The target is a DUF7673 domain-containing protein from Pseudomonadota: METTQLEALKRLWVIAQGTSGQCRRVAGFLLCLYNGQRFPFDMTEFRGLDSDIFKDCLQVLILDYNPKKEIHELLNLSSNDFEKLAIDWQIEAKNN

The starting binder is an antibody Fv: VH: EVQLVESGGGLIQPGGSLRLSCAASGLTLSDYFMHWVRQAPGKGLEWVSVLSPDGKTSYADSVKGRFTISRNNSKNTLYLQMNSLRAEDTAIYYCARRYGQILDSWGQGTLVTVSS VL: DIQMTQSPSSVSASVGDRVTITCRASQGLGINLAWYQQKPGKAPQLLIYAASLLYSGVPPRFSGSGSGTDFTLTITSLQPEDFASYYCQQQYSLYPLTFGGGTKVEIK

Co-folded model of the target and the binder:
């Protein structure tokens, strides 16, 4: 039986593969959790999400608060899959 | 409501040609990846072809060079031109829409029978 | 191309039985796996996406599990309308789409 937080993460991953403006916001959120130094996230982006998607983001924050695994590992994916996500959305990594 | 309706199937001799149509309502075809998937009698599902929103195409190896996917945006209709048909092309042909990562809408299918 | 190996090819079962169908991918998919139901003479219909998420209107007796290369569809109490064929499909690559060979669930 999967947890509520893991199901929320899976839903957000599917949304991030979409094509709408909400999908881009979700992709940005996931990329930040993956590597926040390279992919900072403007939290006011949450204002552009439908409430059920925003609630899923809150569940994923709960999941990631004390992480046992990286979020890409929880999806049984690699860092390359998240790097591709950034490329697909043209979300450029921050260079310090 | 999304509806996809295939037509153009029938009986044809090996080496012949057919063009299948998939008329769409409730969606604009050019916004989505559109697929043809076929199913031989008593067998499983086999992917045939895709047309992307930006017009790019791809084909299963078994049909490359013989089949061509296209659309007419003003008619909101997807096509599959099938040339040099073989007995192994006998199948029900479905069109399907990709929404996100899933094939959420399928037509009822149209039967193509290739027989001497 | 990603190969999908589905087993068993058929199952004979009675109403109320638990049915388990498996699907193995030739490479890791993460959670990117769908299950479809196809009733005789009808087009496939989506049941499960993202390995475990029920599509809208799908009864809770259906469940999906697994990630990576090994995936399972379970029907916990088979109903008369569940006698159908079931297919897994990888959602990792946009194309080619690849499907498992199918599992026919038949009345015993």
């Amino acid at each position: 039986m999967e947890t509520t937080q893991l199901e929320a993460l899976k839903r957000l991953w599917v949304i991030a593969q979409g094509t709408s403006g909400q999908c881009r916001r979700v992709a940005g959120f996931l990329l930040c959790l993956y590597n926040g130094q390279r992919f900072p996230f403007d939290m006011t982006e949450f204002r552009g999400l439908d409430s059920d998607i925003f609630k899923d983001c809150l569940q994923v924050l709960i999941l990631d608060y004390n992480p046992k695994k990286e979020i890409h590992e929880l999806l049984n994916l690699s860092s390359n899959d998240f790097e591709k996500l950034a490329i697909d959305w043209q979300i450029e990594a921050k260079n310090n | 409501e999304v509806q996809l309706v295939e037509s153009g199937g029938g009986l044809i001799q090996p080496g012949g040609s057919l063009r299948l149509s998939c008329a769409a309502s409730g969606l604009t075809l050019s916004d989505y990846f559109m697929h043809w998937v076929r199913q031989a009698p008593g067998k499983g599902l086999e992917w045939v072809s895709v047309l992307s929103p930006d017009g790019k195409t791809s084909y299963a190896d078994s049909v490359k060079g013989r089949f061509t996917i296209s659309r007419n945006n003003s008619k909101n209709t997807l096509y599959l031109q099938m040339n040099s048909l073989r007995a192994e092309d006998t199948a029900i042909y479905y069109c399907a829409r990709r929404y996100g990562q899933i094939l959420d809408s399928w037509g009822q299918g149209t039967l193509v029978t290739v027989s001497s | 191309d990603i190969q999908m190996t589905q087993s068993p090819s058929s199952v004979s079962a009675s109403v109320g039985d638990r049915v388990t169908i498996t699907c193995r991918a030739s490479q890791g998919l993460g959670i990117n796996l769908a299950w479809y139901q196809q009733k005789p003479g009808k087009a496939p219909q989506l049941l499960i996406y993202a390995a475990s998420l029920l599509y809208s209107g799908v009864p809770p007796r259906f469940s999906g599990s697994g990630s990576g290369t090994d995936f399972t569809l379970t029907i916990t109490s088979l109903q008369p309308e569940d006698f159908a064929s079931y297919y897994c499909q990888q959602q990792y690559s946009l194309y080619p789409l690849t499907f498992g060979g199918g599992t026919k669930v038949e009345i015993k």

The site combines a helical face (Glu7, Lys10, Arg11, Trp13, Val14, Gln17) with a patch around Leu75, Asn76 and Asp81, and the light chain initially supplies most contacts. Binder residues carry H: (heavy) or L: (light) and are numbered sequentially along each chain, while target residues have no prefix. Every structure and binding outcome here is computed, not measured.

With L:Asn32 to Ile, L:Ala50 to Thr and L:Leu53 to Glu, predicted affinity falls sharply from that of the starting design. No reliable complex emerges. Isoleucine cannot reproduce the asparagine's hydrogen bond to Trp13, and glutamate puts a charge where leucine lies against Glu7, Lys10 and Arg11.

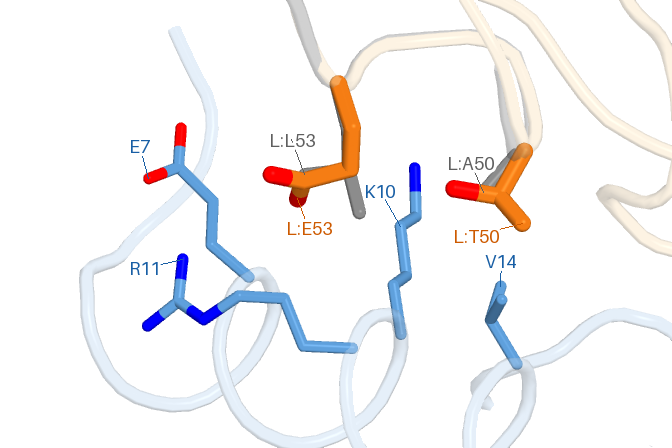
L:Leu53 to Glu and L:Ala50 to Thr on the earlier pose near Glu7, Lys10, Arg11 and Val14, with old side chains gray, new ones orange and target residues blue. Dashes in these pictures mark polar contacts in a single prediction; the text goes by what most predictions agree on, which may be fewer bonds.

The variant with L:Asn32 to Ala, L:Ser52 to Gly and L:Tyr92 to Trp is expected to bind far less strongly. Its placement is uncertain. All three original residues form hydrogen bonds, respectively to Trp13, to Glu2 and Lys10, and to Asp81, so the loss may be shared.

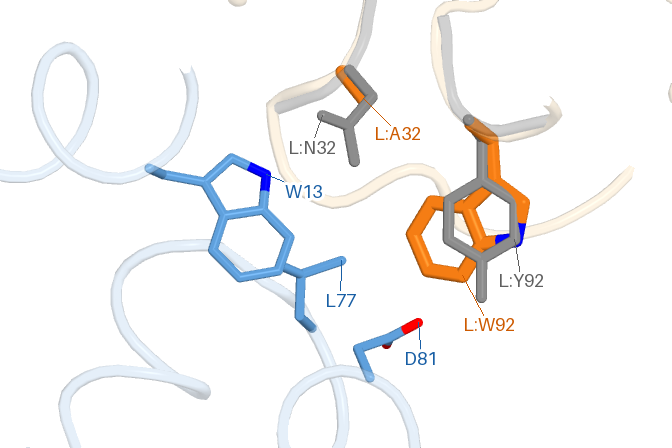
L:Tyr92 to Trp and L:Asn32 to Ala on the earlier pose, with Trp13, Leu77 and Asp81.

Combining L:Leu29 to Met, L:Gly30 to Leu and L:Ser52 to Thr severely compromises predicted affinity. The glycine skims Leu75, Asn76 and Leu77, where leucine may not fit, but no dependable structure confirms this.

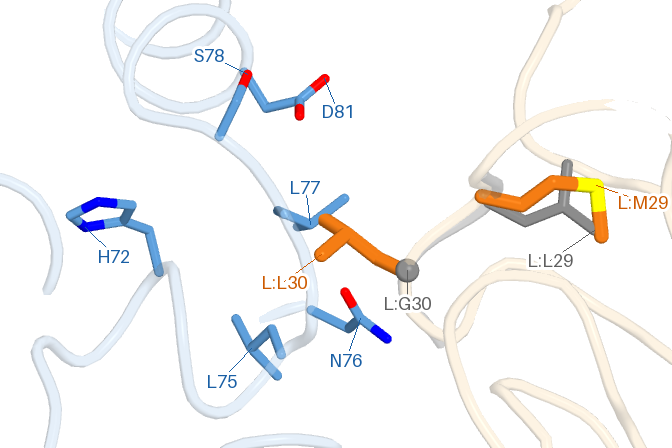
L:Gly30 to Leu and L:Leu29 to Met on the earlier pose, beside Leu75, Asn76 and Leu77.

After L:Tyr55 to Gln alone, computed affinity drops steeply. The binding mode becomes undefined, although this tyrosine has no persistent target contact. The contacts do not explain the result.

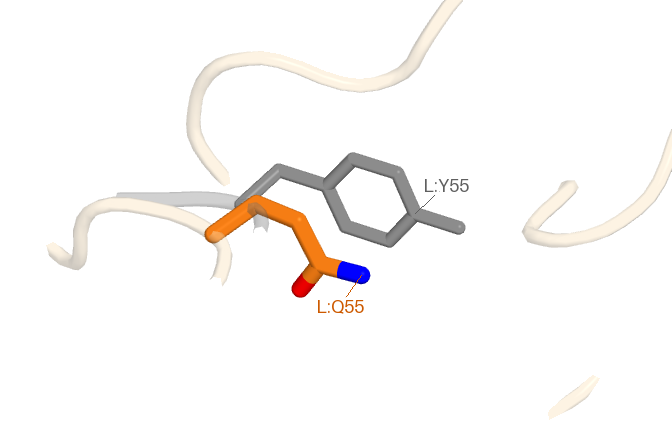
L:Tyr55 to Gln, with no target residue near enough to draw.

The variant with L:Ile31 to Tyr, L:Ser52 to Asn and L:Leu53 to Trp is predicted to bind much more weakly. The isoleucine rests against Lys10, Trp13 and Leu75 and shares a backbone hydrogen bond with Leu75. Enlarging three contact residues may crowd the helix, and the complex is left unresolved.

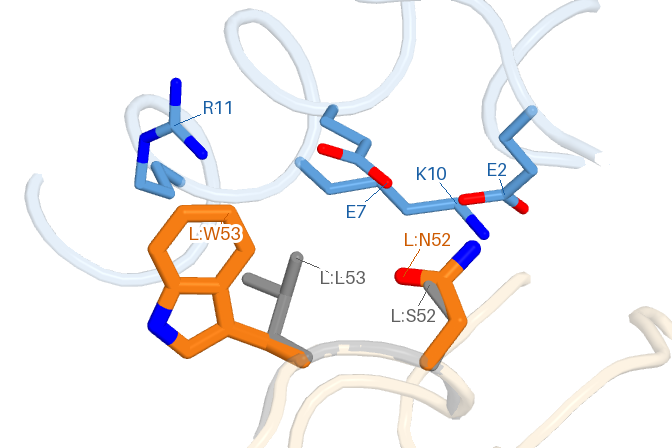
L:Leu53 to Trp and L:Ser52 to Asn on the earlier pose, with Glu2, Glu7, Lys10 and Arg11.

Together, L:Gly30 to Leu, L:Ala50 to Tyr and L:Leu53 to Val greatly reduce modelled affinity. No clear binding mode remains. The alanine just reaches Lys10 and Val14, perhaps leaving no room for a ring, and valine has less reach than leucine.

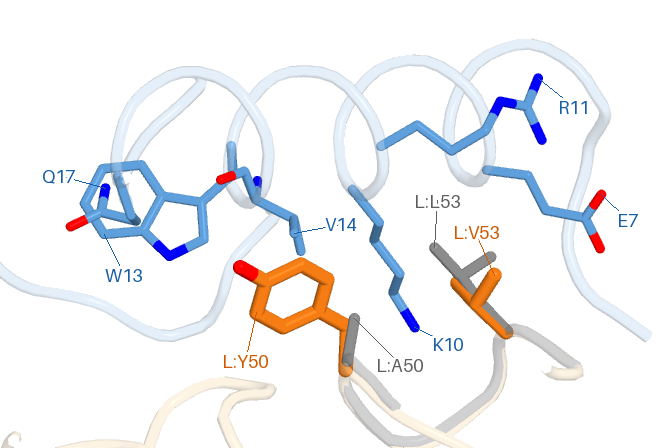
L:Ala50 to Tyr and L:Leu53 to Val on the earlier pose, near Lys10, Arg11 and Val14.

With H:Leu29 to Val, H:Gly100 to Tyr and H:Gln101 to Asn, predicted affinity increases, and this variant replaces the start as the best design so far. In CDR-H3, the glycine has no lasting contact, whereas tyrosine meets Val14, Ile15, Gly18 and Cys23, a largely nonpolar surface suited to a ring. H:Asn101 keeps the contact with Gln17, and H:Val29 stays off the target. The new packing may help, but no replacement is isolated here.

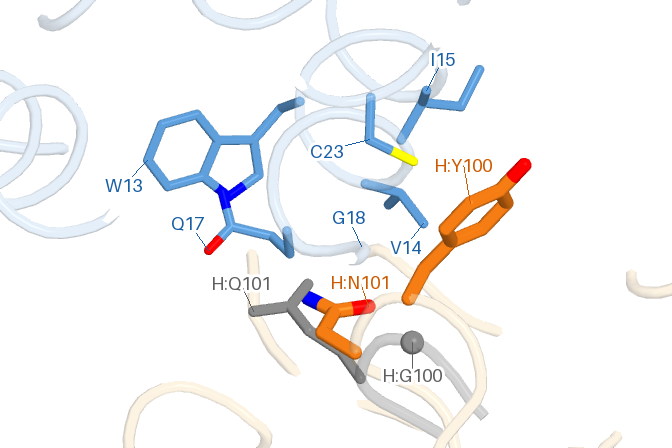
H:Gly100 to Tyr and H:Gln101 to Asn, with Val14, Ile15, Gln17, Gly18 and Cys23.

The H:Tyr100 to Ala variant is expected to bind about as strongly as the best design so far. Alanine gives up Ile15, Gly18 and Cys23 but touches Val14 and Gln17. The ring therefore seems dispensable, although tyrosine is carried forward.

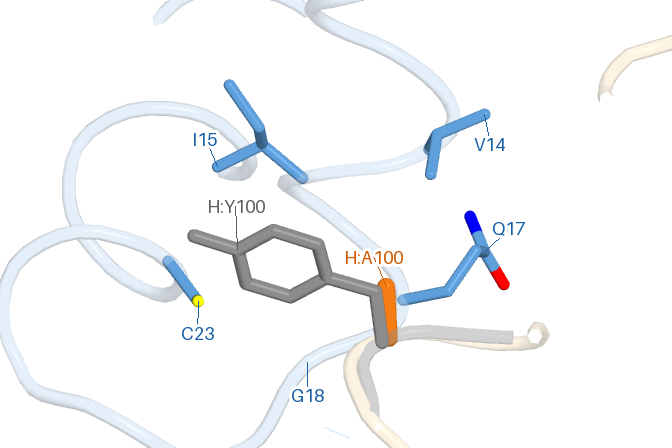
H:Tyr100 to Ala, with Val14, Ile15, Gln17, Gly18 and Cys23.

The combination of H:Asp31 to Arg, L:Ala50 to Leu and L:Tyr92 to Asn badly compromises computed affinity, and the binder has no settled position. The aspartate only brushes Thr19. Added bulk near Val14, or loss of the tyrosine's packing and hydrogen bond with Asp81, may matter more.

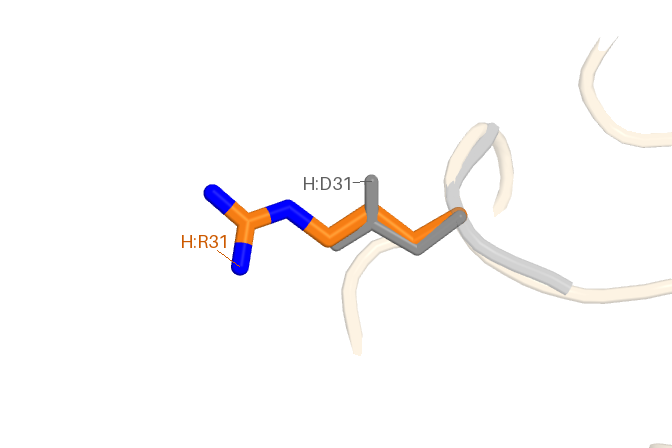
H:Asp31 to Arg on the earlier pose, with no target residue near enough to draw.

Following L:Leu29 to Asp, L:Gly30 to Ser and L:Tyr49 to Lys, predicted affinity decreases greatly. Charges replace a leucine grazing Leu77 and a framework tyrosine covering Val14. Both sites plausibly prefer nonpolar partners, though the new contacts cannot be established.

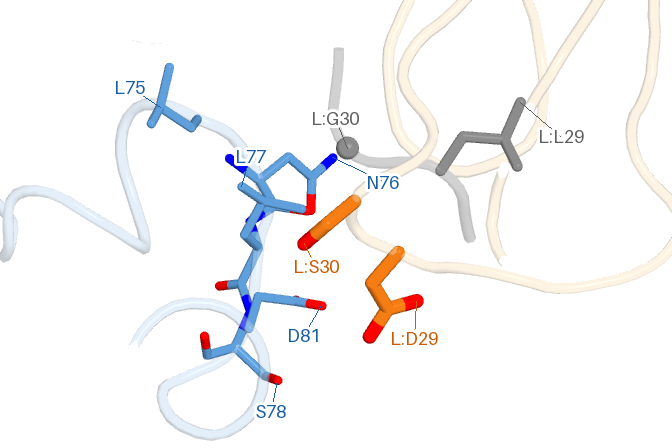
L:Gly30 to Ser and L:Leu29 to Asp on the earlier pose, near Leu75, Asn76 and Leu77.

The L:Leu53 to Phe variant is modelled as binding far less strongly, with no trustworthy complex. Leucine fits against Glu7, Lys10 and Arg11, whose long side chains offer nonpolar stems. Phenylalanine is also hydrophobic, so shape appears to matter here.

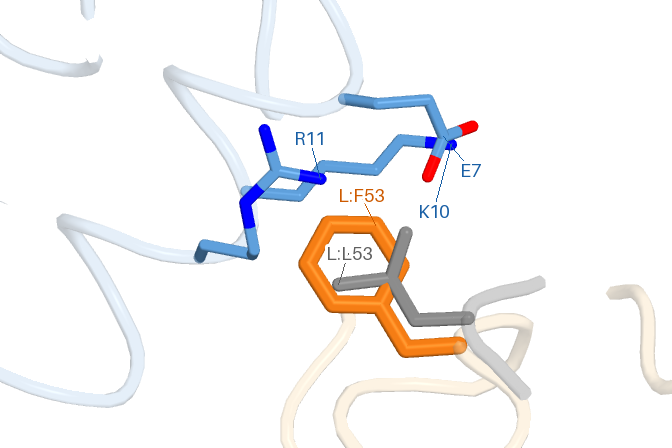
L:Leu53 to Phe, with Glu7, Lys10 and Arg11.

Replacing H:Tyr100 with Asn sharply lowers predicted affinity and leaves the docking ambiguous. Since alanine is tolerated, loss of the ring is an insufficient explanation. A polar amide may be costly to bury beside Val14.

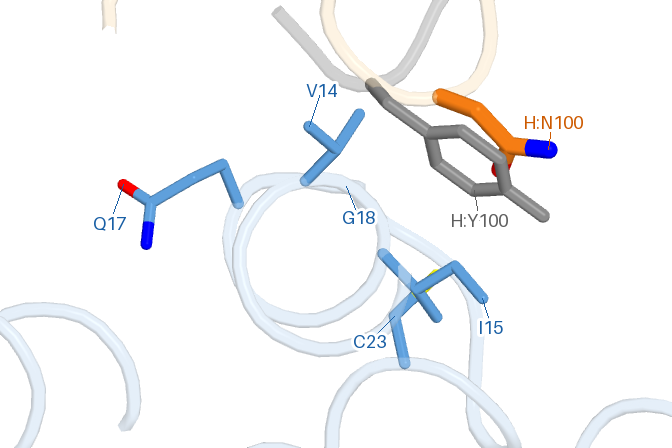
H:Tyr100 to Asn, with Val14, Ile15, Gln17, Gly18 and Cys23.

With L:Leu29 to Asn, L:Tyr49 to Ser and L:Ser52 to Ala, expected affinity falls far below that of the best design so far. No convincing pose forms, perhaps because the variant removes both the ring over Val14 and the hydroxyl available to Glu2 and Lys10.

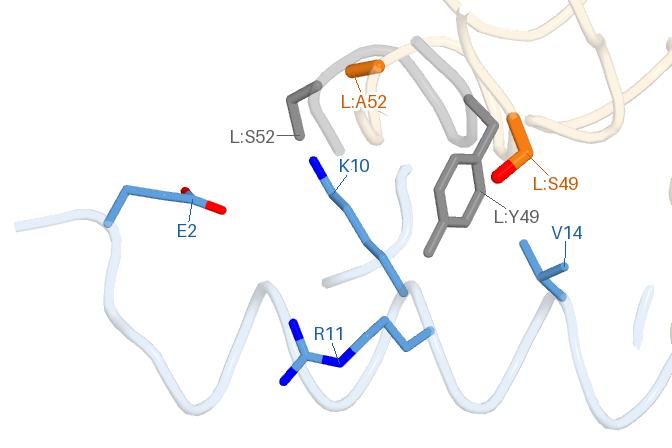
L:Ser52 to Ala and L:Tyr49 to Ser, with Glu2, Lys10, Arg11 and Val14.

The variant with H:Arg98 to Lys, H:Tyr100 to Phe and L:Ser52 to Asp is predicted to bind much less strongly. Its orientation is uncertain. The arginine donates a hydrogen bond to the Gln17 backbone that lysine may not reproduce, and aspartate could repel Glu2. The effect of phenylalanine cannot be separated from these.

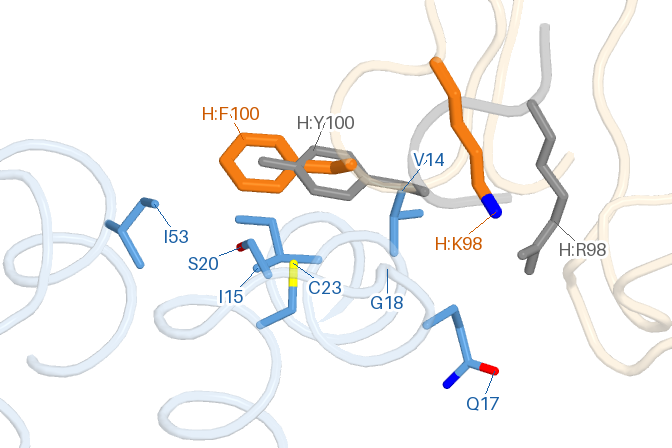
H:Tyr100 to Phe and H:Arg98 to Lys, near Val14, Ile15, Gln17 and Cys23.

Introducing H:Ser52 to Thr, L:Ile31 to Val and L:Ser52 to Asp heavily compromises modelled affinity, and no interface is reliably defined. H:Ser52 has no stable contact, so suspicion falls on the shorter valine against Lys10, Trp13 and Leu75, or again on the aspartate.

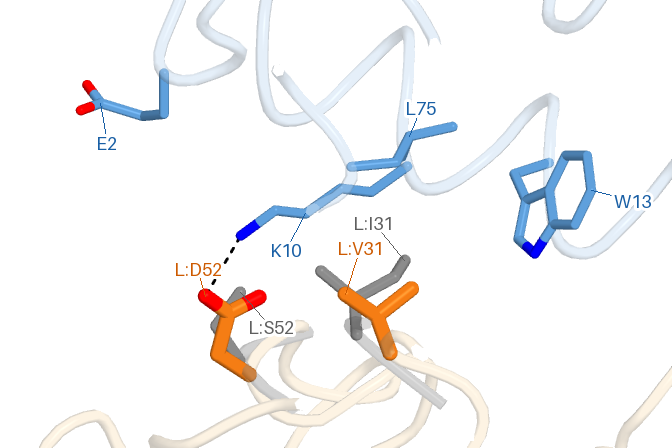
L:Ile31 to Val and L:Ser52 to Asp, with Glu2, Lys10, Trp13 and Leu75.

After H:Pro53 to Asn, predicted affinity rises greatly, making this the best design so far. The proline in CDR-H2 has no regular target contact, and asparagine only grazes Thr19. That seems too little to explain the gain, which might instead reflect a freer loop backbone.

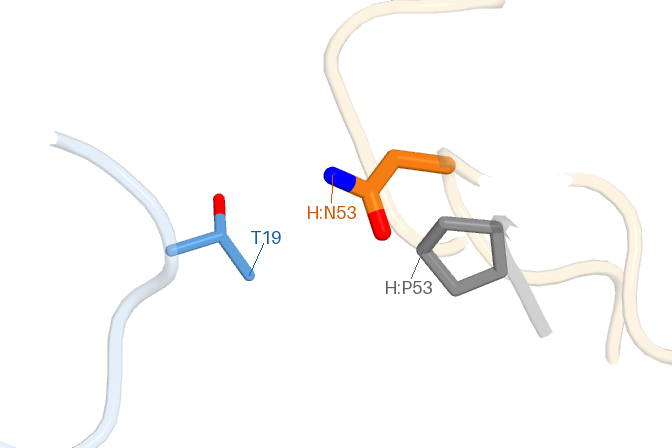
H:Pro53 to Asn, with Thr19.

The L:Asn32 to Ser variant is expected to bind far more weakly, and its complex is poorly determined. Serine is polar but shorter, and may fail to reach Trp13. This single replacement supports a role for the asparagine's hydrogen bond.

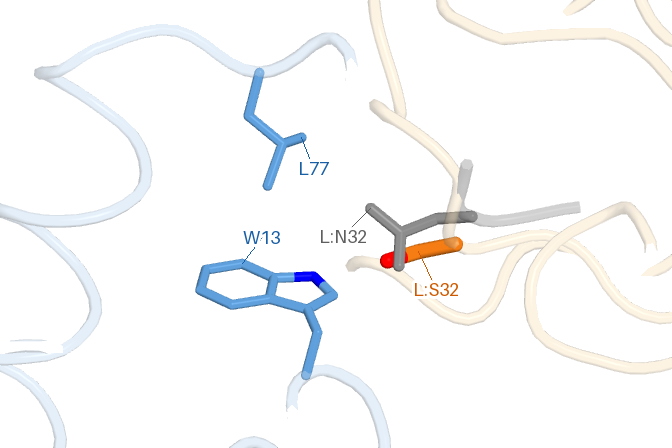
L:Asn32 to Ser, with Trp13 and Leu77.

Together, H:Ile102 to Leu, L:Gln91 to Thr and L:Leu94 to Lys boost predicted affinity, and all three are kept. Leucine settles against Val14, which isoleucine does not consistently reach. Neither light-chain position holds a target contact before or after, but neighbouring L:Tyr92 gains one with Leu77. Either nonpolar contact could contribute.

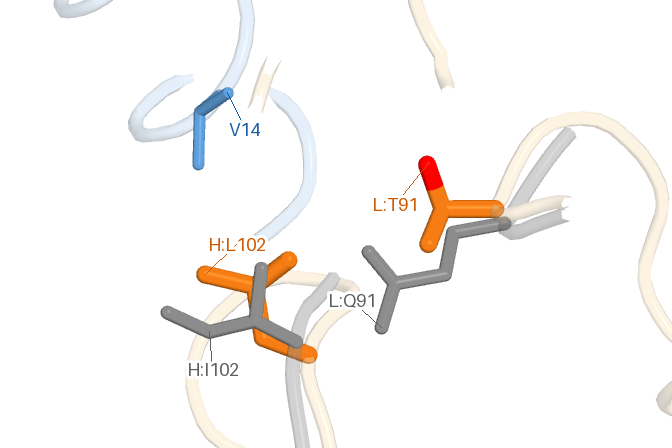
H:Ile102 to Leu and L:Gln91 to Thr, with Val14.

This variant is the best overall, with a confidently modelled interface and predicted binding far stronger than at the start: VH: EVQLVESGGGLIQPGGSLRLSCAASGLTVSDYFMHWVRQAPGKGLEWVSVLSNDGKTSYADSVKGRFTISRNNSKNTLYLQMNSLRAEDTAIYYCARRYYNLLDSWGQGTLVTVSS VL: DIQMTQSPSSVSASVGDRVTITCRASQGLGINLAWYQQKPGKAPQLLIYAASLLYSGVPPRFSGSGSGTDFTLTITSLQPEDFASYYCQQTYSKYPLTFGGGTKVEIK

It carries the replacements H:Val29, H:Asn53, H:Tyr100, H:Asn101, H:Leu102, L:Thr91 and L:Lys94.

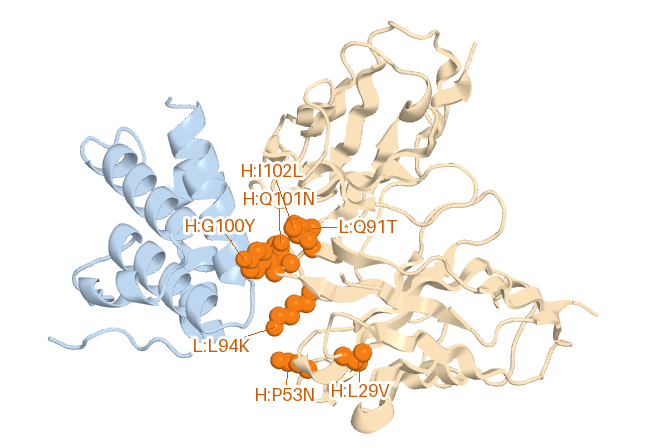
The final complex, with the target pale blue, the binder pale orange and side chains that differ from the start as orange spheres.

The predictions favor preserving the light-chain contacts. These comprise aliphatic side chains at L:Ile31 (Lys10, Leu75) and L:Leu53 (Glu7, Lys10, Arg11), and rings at L:Tyr49 (Val14) and L:Tyr92 (Leu77, Asp81). Hydrogen bonds link L:Asn32 to Trp13, L:Ser52 to Lys10, L:Ser67 to Asn76, L:Tyr92 to Asp81 and the L:Ile31 backbone to Leu75.

In the heavy chain, the predictions favor nonpolar cover for Val14, from tyrosine or alanine at H:100 and leucine at H:102, with H:Arg98 and H:Asn101 engaging Gln17. Asparagine at H:53 gives the clearest single improvement.

The replacements most clearly disfavored are serine at L:32, phenylalanine at L:53, glutamine at L:55 and asparagine at H:100. Added bulk at L:30 or L:50 and charge at L:49 or L:52 also look unfavorable, although they appear only in combinations.